A minibinder against the bacterial toxin RelE

The starting design is a 70-residue minibinder whose three helices rest against a largely helical surface of the addiction module toxin RelE.

Target sequence: MYRIKFYEDTKGRCPLAEFLGKCGIKVEAKFMKLLKILAYEGPNLKRPYADILSDGIRELRVSFGSGQYRGLYFFFHKDSIIVTHGFMKKTDAVPQGEIARALRCKMDFESRFVRGEIRI

Starting design: QSAAEEFEAILDEAASLLEEEPEGGDDDDEDDEKFFKEIIRRFQNKYGMSEEEAEKYFRKLFYSFLKGRQ

Co-folded model of the target and the binder:
Amino acid sequence: MYRIKFYEDTKGRCPLAEFLGKCGIKVEAKFMKLLKILAYEGPNLKRPYADILSDGIRELRVSFGSGQYRGLYFFFHKDSIIVTHGFMKKTDAVPQGEIARALRCKMDFESRFVRGEIRI
Amino acid sequence: QSAAEEFEAILDEAASLLEEEPEGGDDDDEDDEKFFKEIIRRFQNKYGMSEEEAEKYFRKLFYSFLKGRQ
């Protein structure tokens, strides 16, 4: 079973929390349900619930009502999943800008971990 | 028991009552509604709160979970 961790920037802000605060309580609950499934399934979680994007970035796929939501994540060490941020998908493909954002979060997380500023 | 542990226990209980869908992309909105309502009902019953109070408490625990679990 994997540990789910949420990326925080250097000021302690959590992008996923900020995003979900705009989505409403039922979407928050749906995300939690899928995050617990992700923790259990780990790398085995597949379409339609998750998929591999690029450069170690994966997507958690959350549908609620007419909305299509995504949480991007990466694996770290052997037992951690780091969720970088969330967004509402408006097109068929994940925008390259969202993948680039997740990569920036990953680089920041890994850098701060090496410097001893993050514990896992 | 900490608030975060209590929150996770309630989620696990609610999820177990709704049981065993393949984690499909075509989730029925009715099933998602039942999951959410069961969470809220369990908060109401455990703490004797109104539905509105239970929703506020759920959000408090959820954001604590996002920020403080790690």

The binder's first helix sets Leu11 against target Met32 and Lys36. Its second offers acidic side chains to target Lys26 and Lys30, while its third lays hydrophobic ones along target Phe6, Ala17, Ile25 and Met32. All structures and binding outcomes here are computed predictions, not measurements.

Each candidate makes one or more swaps in the reference, the best binder so far. Residues belong to the binder unless marked as the target's.

1. What follows from swapping glutamate 33 to glutamine and phenylalanine 36 to alanine in helix 2? Predicted affinity falls sharply. In the reference, Glu33 forms a salt bridge with target Lys26, and Phe36 covers target Ile25 and Lys26. The candidate cannot be placed reliably, perhaps because it gives up charge pairing and hydrophobic cover together.

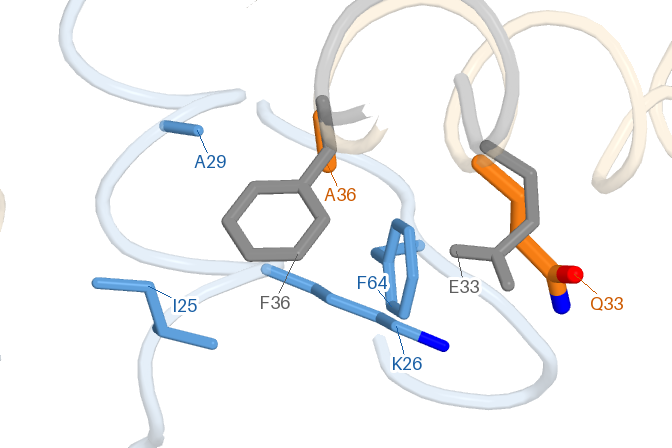
Glutamate 33 to glutamine and phenylalanine 36 to alanine, old side chains gray and new orange, with target Ile25, Lys26, Ala29 and Phe64 in blue. Throughout, dashed lines are the polar contacts of just the one model drawn; a bond that most other predictions lack is treated as absent in the text.

2. How do glutamate 8 to tyrosine in helix 1 and phenylalanine 36 to lysine fare? The candidate ranks far lower, and its placement is uncertain. Glu8 only grazes target Lys36 in the reference, so suspicion falls on position 36, where lysine would replace a hydrophobic ring with positive charge beside target Lys26.

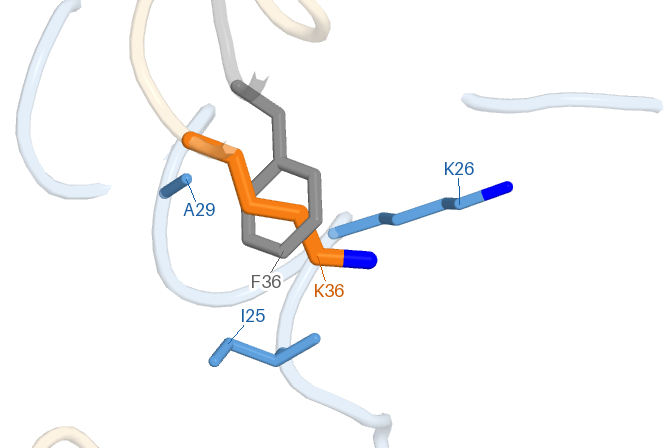
Phenylalanine 36 to lysine, with target Ile25, Lys26 and Ala29.

3. What about phenylalanine 62 to alanine with lysine 67 to arginine, both in helix 3? This is a far better predicted binder and becomes the reference. Arg67 keeps the hydrogen bond to the backbone of target Gly12, adding a salt bridge to target Glu8 and contact with target Cys14. Ala62 still touches target Glu28 but leaves target Leu20 and Met32, and Tyr63 loses its hydrogen bonds. Arginine's reach, relief of crowding at 62, or both may be responsible.

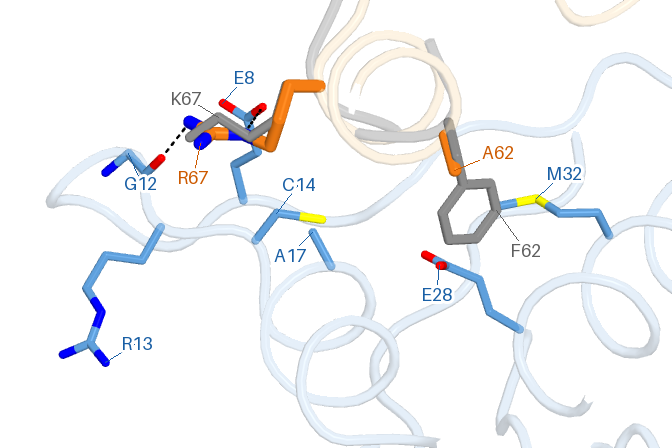
Phenylalanine 62 to alanine and lysine 67 to arginine, with target Glu8, Gly12, Cys14 and Glu28.

4. Where do glutamate 21 to lysine in helix 1 and leucine 66 to asparagine in helix 3 leave the design? It ranks much lower. Leu66 nestles among target Phe6, Leu16, Ala17, Leu20 and Met32, of which Asn66 retains only Phe6 and Ala17. Lys21 merely brushes target Tyr49, so a polar amide in that hydrophobic patch is the likelier cause.

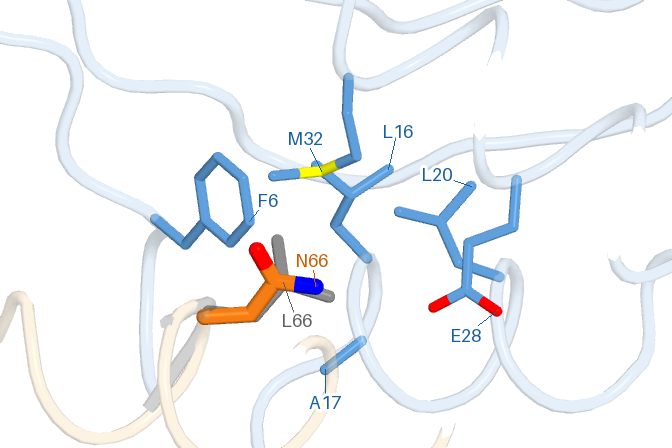
Leucine 66 to asparagine, with target Phe6, Leu16, Ala17, Leu20 and Met32.

5. What happens when a loop takes proline 22 to glycine, glutamate 23 to leucine, aspartate 26 to glutamate and aspartate 28 to threonine? Predicted affinity rises, and all four swaps carry forward. None of the new residues holds a steady contact, and Pro22's backbone hydrogen bond to target Tyr49 and Asp28's salt bridge to target Lys30 disappear. However, Asp27 now meets target Tyr49, and Asp29 and Glu33 meet target Phe64, so the altered loop may let its neighbours settle better.

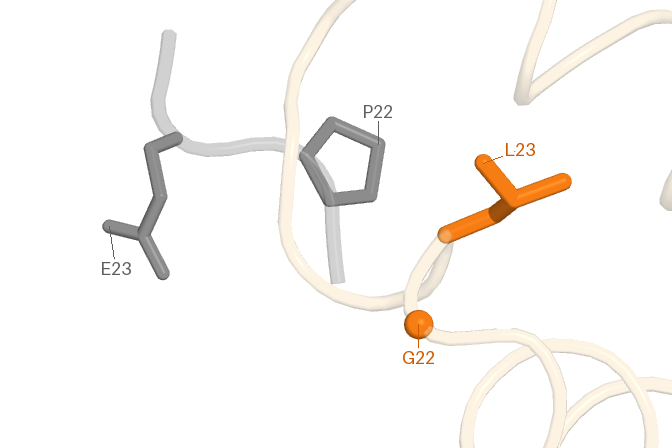
Proline 22 to glycine and glutamate 23 to leucine, with the old binder overlaid on the new pose.

6. How does binding respond to phenylalanine 58 to histidine and arginine 67 to tyrosine in helix 3? The pair is predicted to diminish it greatly. His58 keeps the old ring's contacts and adds a hydrogen bond to target Glu28. Tyr67 bonds to the backbone of target Cys14 but gives up the salt bridge to target Glu8 and the bond to target Gly12. Lost charge at 67 or added polarity at 58 may outweigh the new contacts.

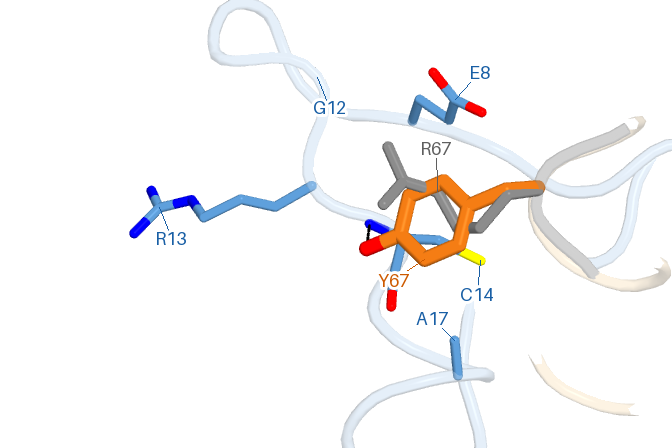
Arginine 67 to tyrosine, with target Glu8, Gly12, Arg13 and Cys14.

7. And arginine 67 to proline alone? The candidate is a far poorer predicted binder. Proline only skims target Glu8, Cys14 and Ala17, with neither the salt bridge nor the hydrogen bond. This lone swap shows that the position matters, though proline's tendency to disrupt helices may add to the cost.

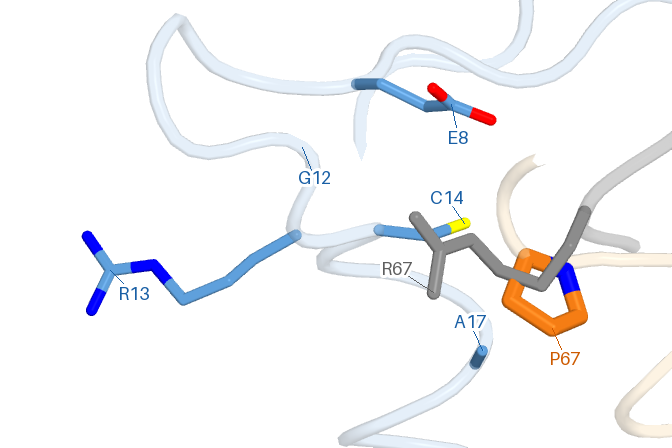
Arginine 67 to proline, with target Glu8, Gly12, Cys14 and Ala17.

8. What does glutamine 1 to methionine do at the binder's tip? Predicted affinity is essentially unchanged, and the reference stays. Neither side chain has a lasting target contact, which probably explains the indifference.

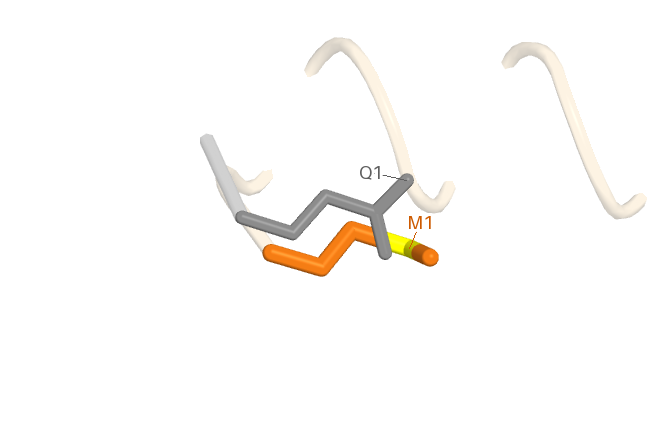
Glutamine 1 to methionine, with no target residue near enough to draw.

9. What comes of phenylalanine 7 to leucine, phenylalanine 35 to tyrosine, arginine 59 to methionine and alanine 62 to glutamate, spread over all three helices? Predicted affinity falls steeply. Leu7 nearly loses target Met32, and Tyr35 loses target Ala29. Met59 lacks arginine's salt bridge to target Glu28 and its hydrogen bonds to the backbone of target Leu20 and Cys23. Glu62 also puts negative charge beside that glutamate. Repulsion is plausible, but no swap can be singled out.

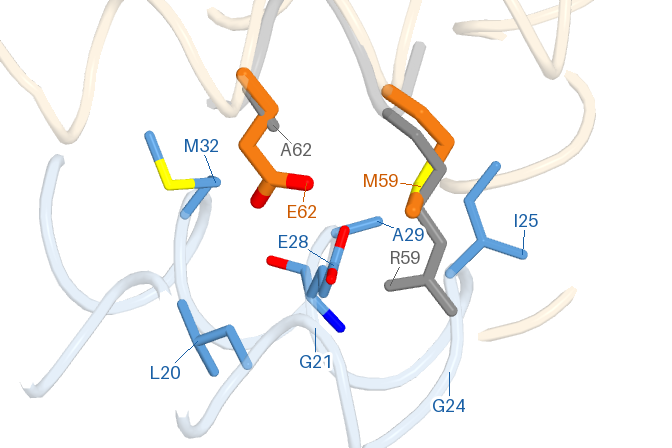
Arginine 59 to methionine and alanine 62 to glutamate, with target Leu20, Ile25, Glu28 and Met32.

10. How does the design take leucine 11 to histidine with leucine 66 to lysine? It ranks far lower and has no dependable bound arrangement. In the reference both leucines touch target Met32, from helices 1 and 3. Polar or charged replacements probably suit this greasy surface poorly, in keeping with asparagine at 66.

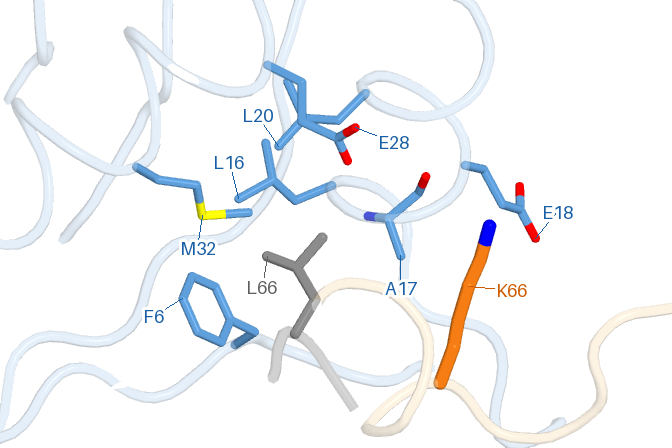
Leucine 66 to lysine, overlaid on the earlier design's pose, with target Phe6, Leu16, Leu20 and Met32.

11. What is the effect of aspartate 29 to leucine in helix 2 and alanine 62 to tyrosine? They are predicted to diminish binding substantially. Leu29 stays against target Phe64 but loses the hydrogen bond to the backbone of target Gly65. Tyr62 reaches target Leu20 and Met32, as the original phenylalanine does, while Phe58 parts from target Glu28. The missing bond or renewed crowding could explain the drop.

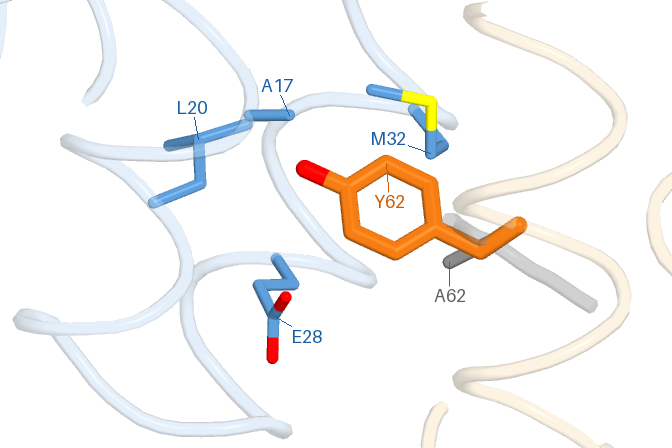
Alanine 62 to tyrosine, with target Ala17, Leu20, Glu28 and Met32.

12. How do serine 16 to glutamate and leucine 17 to phenylalanine in helix 1 compare? The candidate ranks higher and becomes the reference. Neither position steadily touches the target before or after, so the contacts do not explain the gain.

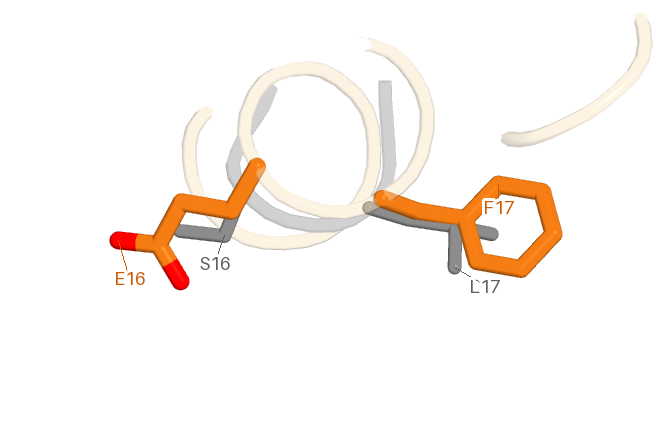
Serine 16 to glutamate and leucine 17 to phenylalanine, with no target residue in drawing range.

13. What results from phenylalanine 7 to methionine, aspartate 32 to asparagine, phenylalanine 58 to tryptophan and arginine 59 to lysine? The candidate ranks about level and is not kept. Met7 still meets target Met32, while Asn32 trades salt bridges to target Lys30 and Lys33 for a hydrogen bond to the latter. Trp58 gains target Met32 and a hydrogen bond to target Glu28. Lys59 keeps the salt bridge to that glutamate but loses the bonds to the target backbone. Gains and losses may cancel.

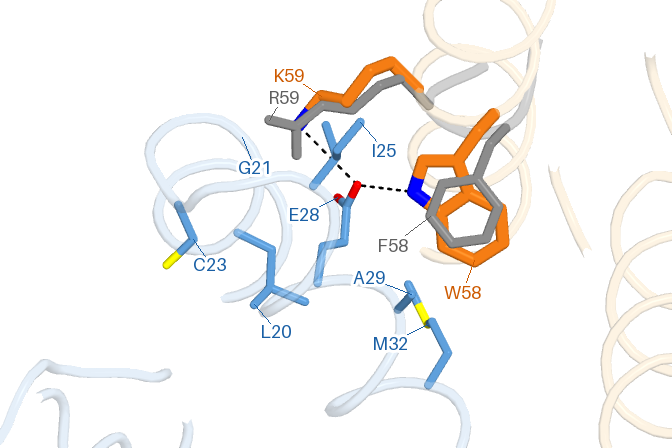
Phenylalanine 58 to tryptophan and arginine 59 to lysine, with target Ile25, Glu28 and Met32.

14. What about leucine 11 to tyrosine with phenylalanine 58 to isoleucine? This is a much poorer predicted binder, with no trustworthy placement from which to read contacts. Tyrosine may be too bulky for leucine's spot against target Met32 and Lys36, and branched isoleucine may not replace a flat ring over target Ile25, Glu28 and Ala29.

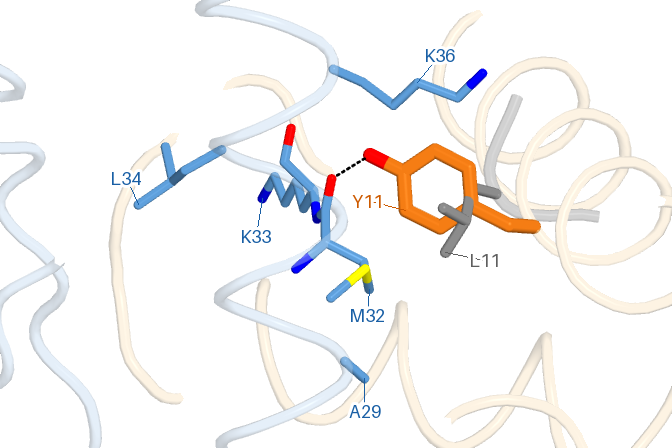
Leucine 11 to tyrosine, with target Met32, Lys33 and Lys36.

15. Where do aspartate 29 to glutamate and phenylalanine 58 to methionine lead? Predicted affinity falls a long way. Glu29 touches target Gly65 without the backbone hydrogen bond and leaves target Phe64, while Met58 loses target Glu28. Side-chain length at 29 and ring shape at 58 may matter even when charge and hydrophobicity are preserved.

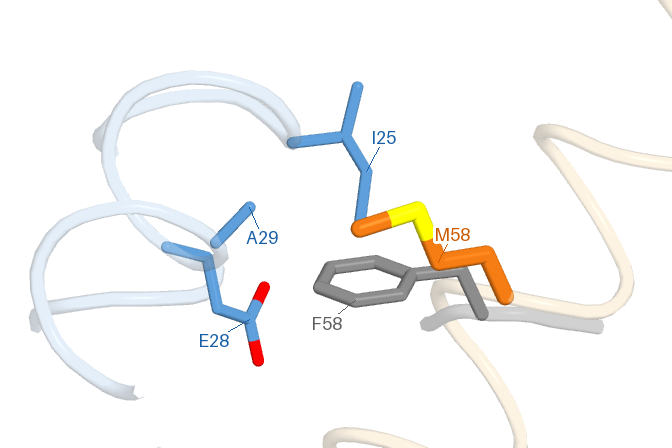
Phenylalanine 58 to methionine, with target Ile25, Glu28 and Ala29.

16. What does aspartate 31 to valine do in helix 2? It is predicted to boost binding and is kept. Asp31 has no steady partner on the target, and Val31 only grazes target Lys33. The gain belongs to this swap, although so faint a contact hardly explains it.

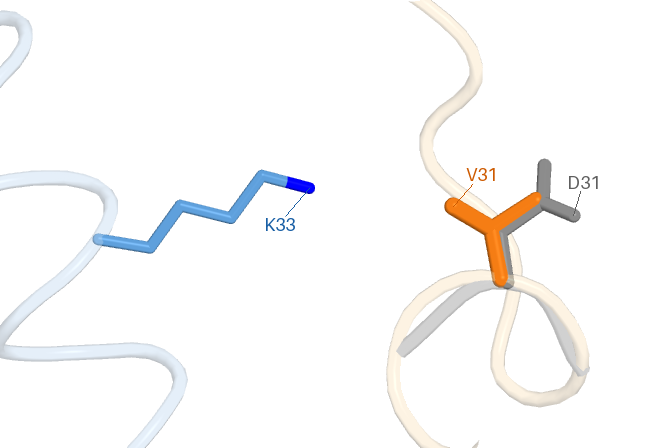
Aspartate 31 to valine, with target Lys33.

Candidate 16, which also carries the swaps of candidates 3, 5 and 12, is the best overall and a far better predicted binder than the start.

Final design: QSAAEEFEAILDEAAEFLEEEGLGGEDTDEVDEKFFKEIIRRFQNKYGMSEEEAEKYFRKLAYSFLRGRQ

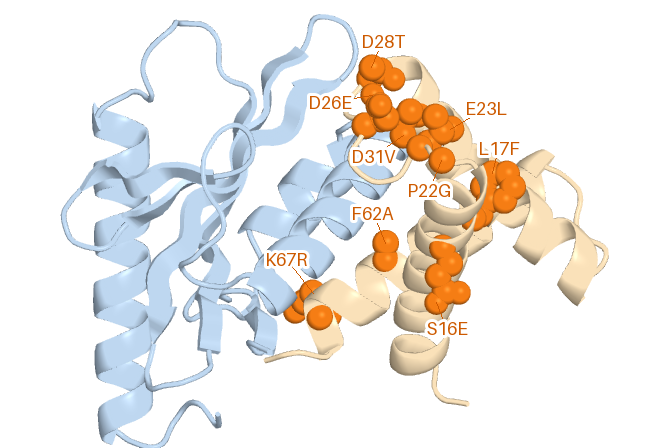
The final complex, target pale blue and binder pale orange, with side chains that differ from the start as orange spheres.

Against RelE, the predictions favor a hydrophobic centre edged with matching charges. The centre uses Leu11 and Leu66 around target Met32, and aromatic rings at 36 and 58 over target Ile25 and Ala29, with tryptophan apparently tolerated at 58. At the edges, Arg67 and a positive residue at 59 pair with target Glu8 and Glu28, Asp32 and Glu33 face target lysines, and short Asp29 bonds to the backbone of target Gly65. Small alanine appears to suit position 62, and positions with little direct contact also offer gains.

The predictions disfavor polar residues in the hydrophobic centre, bulk or negative charge at 62, and proline at 67. Most swaps come in groups, so these preferences are largely inferences, with the most direct support for arginine over proline at 67 and valine over aspartate at 31.